# A nanobody against sporulation initiation phosphotransferase F

A tryptophan, the only one in its chain, marked the site studied on bacterial sporulation initiation phosphotransferase F. It stood on a helix, on a surface that mixed hydrophobic side chains with acidic ones.

Target sequence: MRVLIVDDDEQIRALLQEVMEWAGFNVAVAENGRVAMRLQEQRPADLVITDLIMPEQEGLETITSLKRIYKDIKIIAISGGGRIGPEAYLPAALELGADRIFSKPFDVQEIVDAVKALLEMP

Starting nanobody: EVQLVESGGGLVQPGGSLRLSCAASGFLFGFIYMSWVRQAPGKGLEWVAVIDLLYDKIDYVDSVKGRFTISRDNAKKSLYLQMNSLRAEDTAVYYCARTFIFTREINEVKMVRGQGTLVTVSS

The predicted pose of the binder on its target:
């Protein structure tokens, strides 16, 4: 099972990569939605974890693009404590097709559990 | 590179106290779980305590409850174990460990730990 992590924060990318590899997944990382879409074309992931609050609104656009192209892809959206409150972005992510949402800071165990549940793993 | 360095061990009499420290580097401190585990001479590893670095959810093995206190300083990327009312049975090498789950169990393959610090409780 392959997981793609999209976050512009190098420390968050590194953490999530290490956590997903520890959990037994193959992992790719991207710093933004454009890189994420390129990596997904090269080798499709089964699940994408994407930050919603990157310098621009790339997170919501990434969800839209992924769901349009990849019918069975699972998406976990993460919203940071940005200047624009999460109230607008989290419902929008769900409307656009995110399967689960989390706020930063997040519990890494809950992320792993959500990935396993969405990928129907024991 | 992920590093964990324990310190503060030593020789102490029964009933005494020690405070162990663990300095962490090479990973984001505050989103994960930290534990103290120990290994008595000739024995396997035993879980001692676990803490959630975000929300201070804490648990201890029954034999140390009321005597040991786990704590942290996220700004200093440090974990602590205050050990009071020490007994001979507490003699062990103590390790701090990072895990990605809140667990009372040892999984040596899935945890990162330091080199340890020796605590000897003896008359």
């Amino acid at each position: 099972m392959r997981v793609l992590i999209v976050d512009d924060d190098e420390q968050i990318r590194a953490l999530l990569q290490e956590v997903m590899e520890w959990a037994g997944f193959n992992v790719a990382v991207a710093e933004n939605g454009r890189v994420a879409m390129r990596l997904q074309e090269q080798r499709p992931a089964d699940l994408v974890i994407t930050d919603l609050i990157m310098p621009e609104q790339e997170g919501l656009e990434t969800i839209t693009s992924l769901k349009r192209i990849y019918k069975d892809i699972k998406i976990i959206a993460i919203s940071g404590g940005g200047r624009i409150g999460p109230e607008a972005y989290l419902p929008a992510a769900l409307e656009l097709g995110a399967d689960r949402i989390f706020s930063k800071p997040f519990d890494v165990q809950e992320i792993v559990d959500a990935v396993k549940a969405l990928l129907e793993m024991p | 590179e992920v590093q964990l360095v324990e310190s503060g061990g030593g020789l102490v009499q029964p009933g005494g106290s020690l405070r162990l420290s663990c300095a962490a580097s090479g990973f984001l401190f505050g989103f994960i779980y930290m534990s103290w585990v120990r290994q008595a001479p000739g024995k396997g590893l035993e879980w001692v305590a676990v803490i959630d670095l975000l929300y201070d959810k804490i648990d201890y093995v029954d034999s140390v409850k009321g005597r040991f206190t786990i704590s942290r300083d996220n700004a200093k990327k440090s974990l602590y174990l205050q050990m009071n009312s020490l007994r001979a049975e507490d003699t062990a090498v103590y390790y701090c460990a990072r895990t990605f789950i809140f667990t009372r169990e040892i999984n040596e393959v899935k945890m990162v730990r330091g080199q340890g610090t020796l605590v000897t409780v003896s008359s």

Every structure and effect on binding described here was computed, and is at best a reasonable guess rather than a measurement. Residues are numbered sequentially along each chain, not by an antibody scheme.

The target's Trp22 shared its helix with Gln11, Ile12, Leu15, Glu18 and Val19. Alongside, a loop from Lys104 to Asp107 led into a helix bearing Val108 and Gln109. Each step made one or two swaps in the working design, the best nanobody up to that point, and only improvements were carried forward.

## The tryptophan and the loop aspartate

The first step, K110F in CDR3, was predicted to destabilize the complex. The backbone of binder Lys110 had hydrogen-bonded to target Trp22, whereas the variant could not be placed reliably. Phenylalanine has the same backbone, so that bond alone did not explain the result.

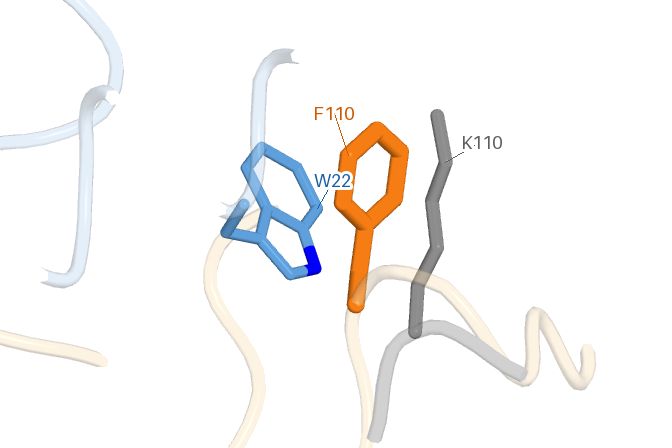
K110F is overlaid on the earlier pose beside target Trp22, with the old side chain gray, the new one orange and the target blue. The close-ups each come from a single predicted structure, whose polar contacts are dashed; the description keeps to bonds found in a majority of the models.

L53H in CDR2 was computed to rank above the working design and was kept. Leucine had found no lasting partner, while histidine rested against target Asp107. A compact polar ring plausibly made a better neighbor for a carboxylate than a hydrocarbon did.

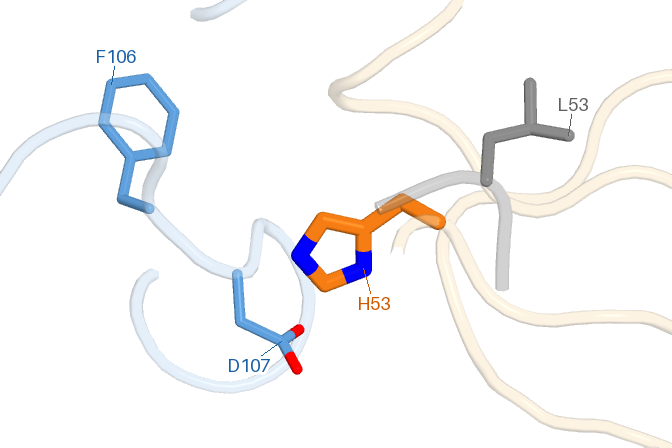
L53H is shown with target Phe106 and Asp107.

With Y33H+H53K, predicted affinity fell sharply. Tyr33 in CDR1 had hydrogen-bonded to target Asp107 and lain against both it and Gln109, while binder His53 also touched Asp107. The variant had no dependable binding arrangement, despite offering the aspartate a positive charge. Neither swap could be blamed alone.

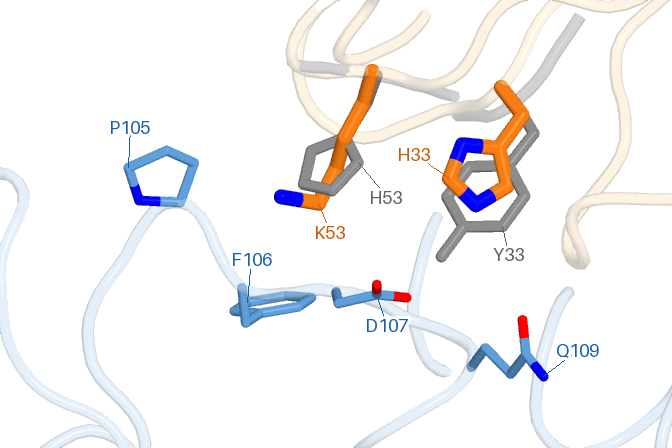
Y33H+H53K is shown with target Pro105, Phe106, Asp107 and Gln109.

I101D in CDR3 left the modelled stability about unchanged and was not adopted. Aspartate lay against target Trp22 and Gln109 as isoleucine had, and binder Lys110 gained a hydrogen bond to the Trp22 backbone. Position 101 apparently did not require a hydrophobic side chain.

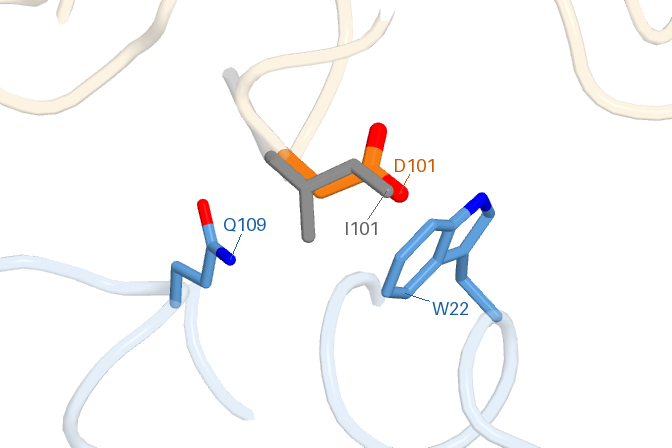
I101D is shown with target Trp22 and Gln109.

## CDR1 across the helix and loop

The prediction for F31Y+I32V placed it far above the working design, and both swaps were retained. Binder Tyr31 covered the same hydrophobic patch as phenylalanine, formed by target Ile12, Leu15, Pro105 and Phe106. Binder Val32 only grazed Leu15, against which isoleucine had packed, and binder Phe100 gained contact with target Val108. A smaller residue at 32 may have let the interface settle, but the contacts neither explained so large a gain nor separated the two swaps.

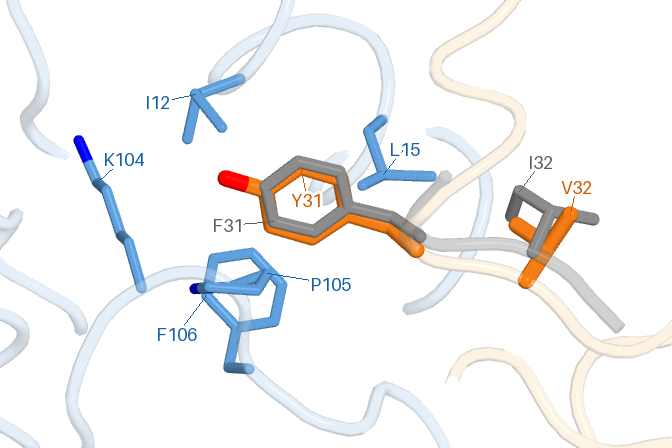
F31Y+I32V is shown with target Ile12, Leu15, Lys104, Pro105 and Phe106.

After Y33L, affinity was expected to drop steeply. Leucine held no steady contact, giving up the tyrosine's hydrogen bond to target Asp107 and its packing against Asp107 and Gln109. This single swap suggested that hydrophobicity was not enough here, and that the ring's reach, its hydroxyl or both mattered.

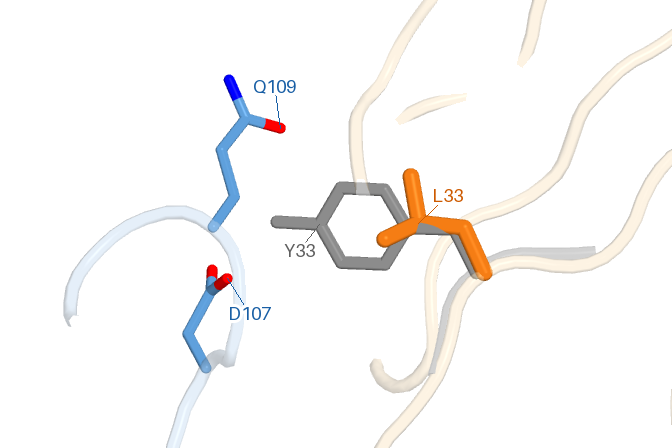
Y33L is shown with target Asp107 and Gln109.

## The hydrophobic face and its polar border

F100I+F102L in CDR3 greatly destabilized the modelled complex. Binder Phe100 had spanned target Glu18, Val19, Trp22 and Val108, but isoleucine reached only Val19 and Trp22. The backbone hydrogen bond from position 102 to target Gln109 also disappeared. Elsewhere, binder Tyr33 stopped packing against target Asp107 and binder Ile101 left Trp22, while binder His53 picked up target Phe106. Such scattered changes suggested that the nanobody had shifted on the site.

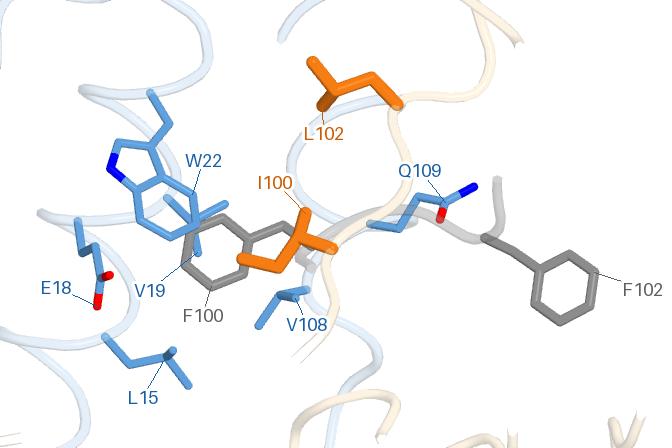
F100I+F102L is shown with target Leu15, Glu18, Val19, Trp22, Val108 and Gln109.

H53W+I101L ranked far below the working design in the prediction. Both positions kept their target partners, Asp107 for 53, and Trp22 and Gln109 for 101. Binder Tyr33, however, lost its packing against Asp107 and Gln109. The bulky indole may have displaced it, although a role for the leucine could not be excluded.

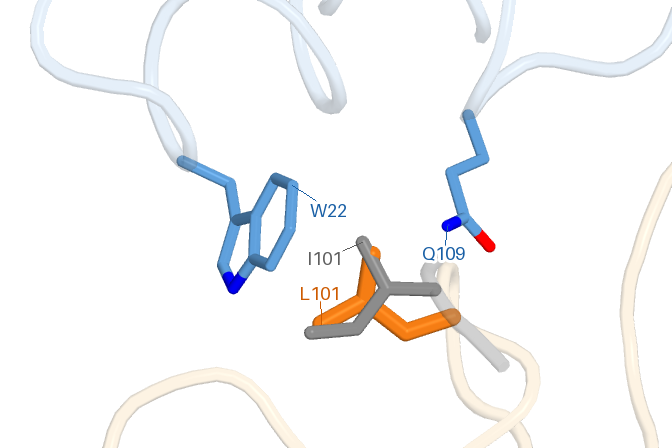
I101L is shown with target Trp22 and Gln109.

With Y31W+H53A, computed affinity decreased greatly. Binder Trp31 kept the tyrosine's partners and added target Lys104, while alanine at 53 lost touch with target Asp107. The cost could have come from that gap, from an awkward fit of the larger ring, or from both. Touching more of the target at one position was no guarantee of a better design.

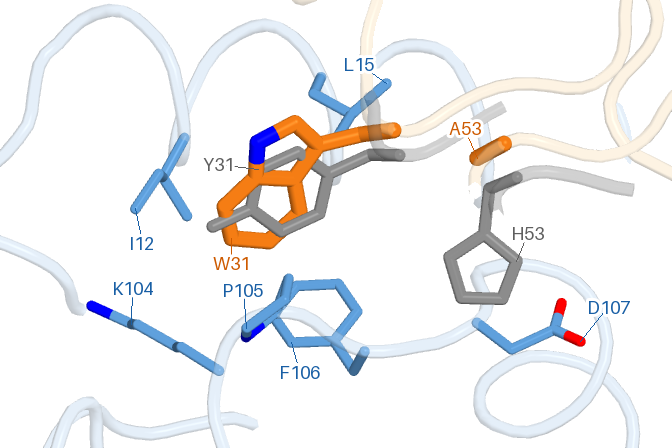
Y31W+H53A is shown with target Ile12, Leu15 and Lys104 through Asp107.

F102D was predicted to destabilize the complex severely. Its backbone hydrogen bond to target Gln109 survived, but binder Tyr33 no longer lay against that glutamine. This modest change hardly accounted for the loss. Phenylalanine may have supported the shape of CDR3, or the new charge may have been unwelcome on an acidic surface.

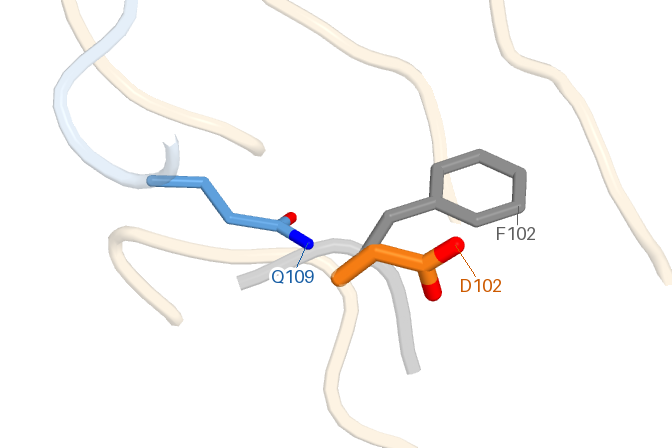
F102D is shown with target Gln109.

On its own, F100I was computed to fall far below the working design. Without the ring that had bridged target Glu18, Val19, Trp22 and Val108, no trustworthy placement emerged. The swap was therefore damaging even without F102L, probably because a short, branched side chain could not cover the same surface across two helices.

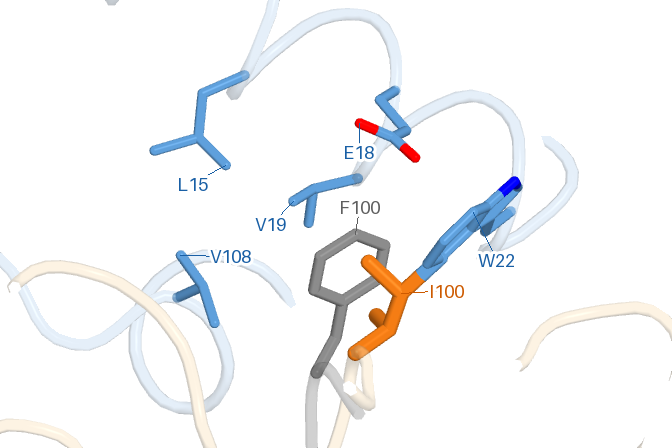
F100I is shown with target Leu15, Glu18, Val19, Trp22 and Val108.

Following Y31N+K110F, expected affinity was much lower. Binder Asn31 hydrogen-bonded to the backbone of target Phe106 but packed only against Leu15, leaving most of the tyrosine's patch uncovered. Binder Phe110 still touched target Trp22, without the lysine's hydrogen bond to its backbone. The new polar contact apparently did not repay the combined losses.

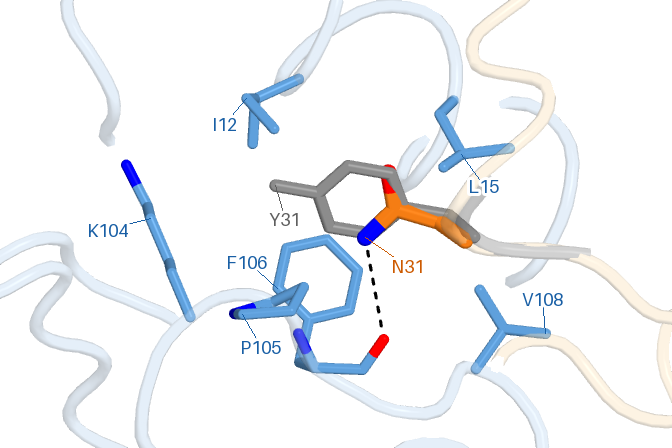
Y31N is shown with target Ile12, Leu15, Lys104, Pro105, Phe106 and Val108.

Y31I+H53E strongly destabilized the predicted complex. Binder Tyr31 had covered the hydrophobic patch and His53 had met target Asp107, but the variant's position on the target was uncertain. Loss of the aromatic ring and repulsion between two carboxylates were both plausible causes.

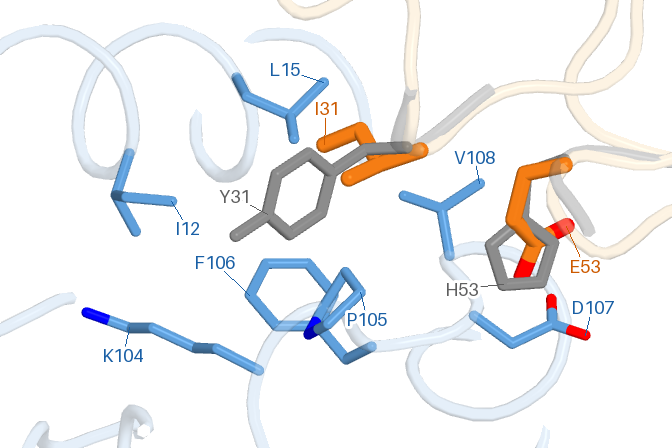
Y31I+H53E is overlaid on the earlier pose with target Ile12, Leu15 and Lys104 through Val108.

## The helix glutamate and the edges of the site

The prediction put R98G in CDR3 far below the working design. Binder Arg98 had formed a salt bridge with target Glu18, and the glycine variant found no convincing place on the site. Losing the charge pair was a likely cause, though glycine could also have loosened the base of the loop.

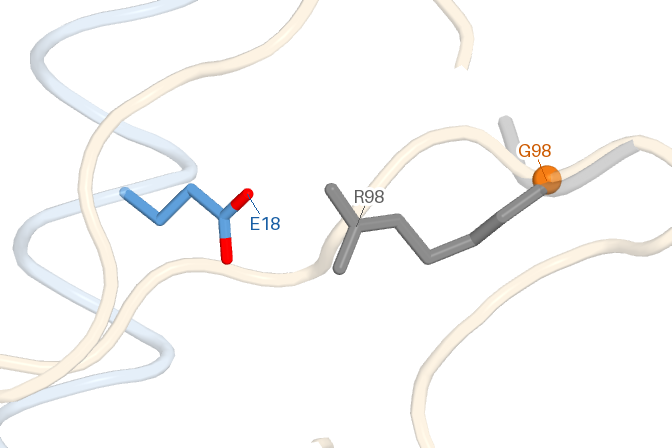
R98G is overlaid on the earlier pose beside target Glu18.

With Y55G+I101V, predicted affinity increased, and the pair entered the working design. Position 55 in CDR2 had no persistent target contact before or after, and binder Val101 met target Trp22 and Gln109 just as isoleucine had. Both swaps removed bulk, but the contacts did not reveal which helped or why.

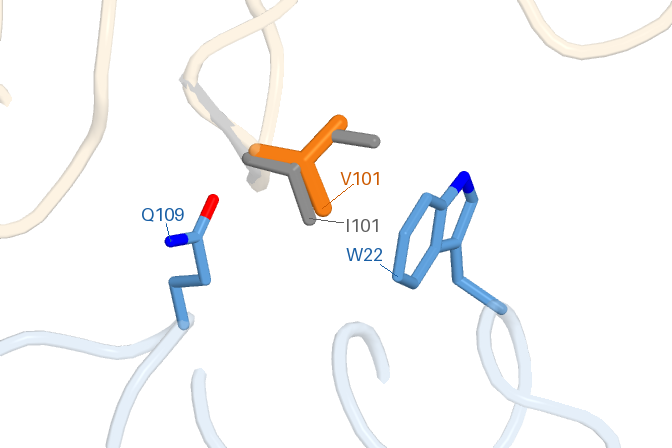
I101V is shown with target Trp22 and Gln109.

L28Y+R98K destabilized the modelled complex and was set aside. Leu28 in CDR1 had touched target Gln11, Ile12 and Leu15, and tyrosine lost Leu15. Binder Lys98 preserved the salt bridge to target Glu18, and binder Lys110 formed another to it. The added pairing seemingly failed to offset a poorer fit at 28, the loss of arginine's broad charged group, or both.

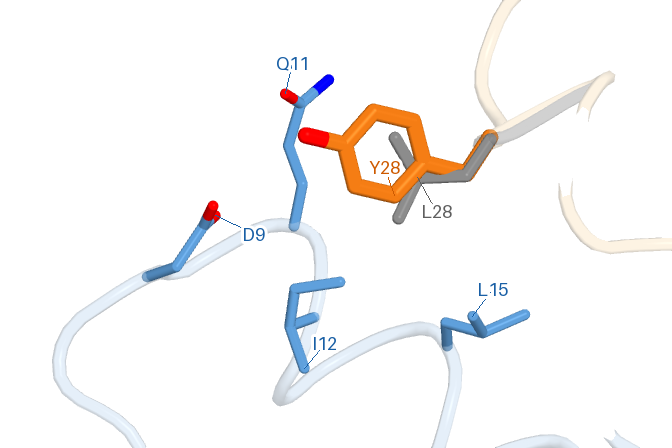
L28Y is shown with target Asp9, Gln11, Ile12 and Leu15.

## The whole interface

The best design carried F31Y+I32V+L53H+Y55G+I101V. It was predicted to bind far better than the starting nanobody, with a confidently modelled interface.

Final nanobody: EVQLVESGGGLVQPGGSLRLSCAASGFLFGYVYMSWVRQAPGKGLEWVAVIDHLGDKIDYVDSVKGRFTISRDNAKKSLYLQMNSLRAEDTAVYYCARTFVFTREINEVKMVRGQGTLVTVSS

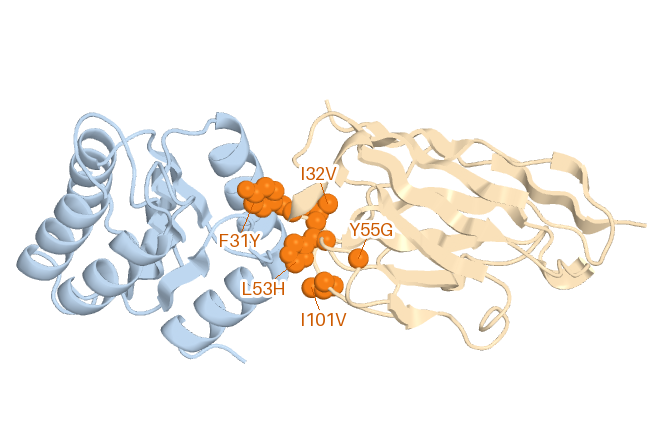
The final complex is shown with the target pale blue, the binder pale orange and the side chains that differ from the start as orange spheres.

The predictions favored a binder with aromatic rings on both hydrophobic patches: Tyr31 over target Ile12, Leu15, Pro105 and Phe106, and Phe100 among target Val19, Trp22 and Val108. They also favored a partner for each acidic residue, with binder Arg98 at target Glu18, and binder Tyr33 and His53 at target Asp107. Binder Phe102 and Lys110 were worth keeping, although their hydrogen bonds involved backbone atoms. Position 101 was more tolerant, accepting even aspartate. Support for Leu28, and for small residues at binder positions 32, 55 and 101, came only from paired swaps, as did the preference for tyrosine at 31.

The clearest changes to avoid in the binder were aliphatic replacements for the rings at 33 and 100, glycine at 98, aspartate at 102 and, less severely, phenylalanine at 110. With less certainty, the predictions also disfavored enlarging or removing the ring at 31, and exchanging His53 for a charged, very bulky or very small side chain.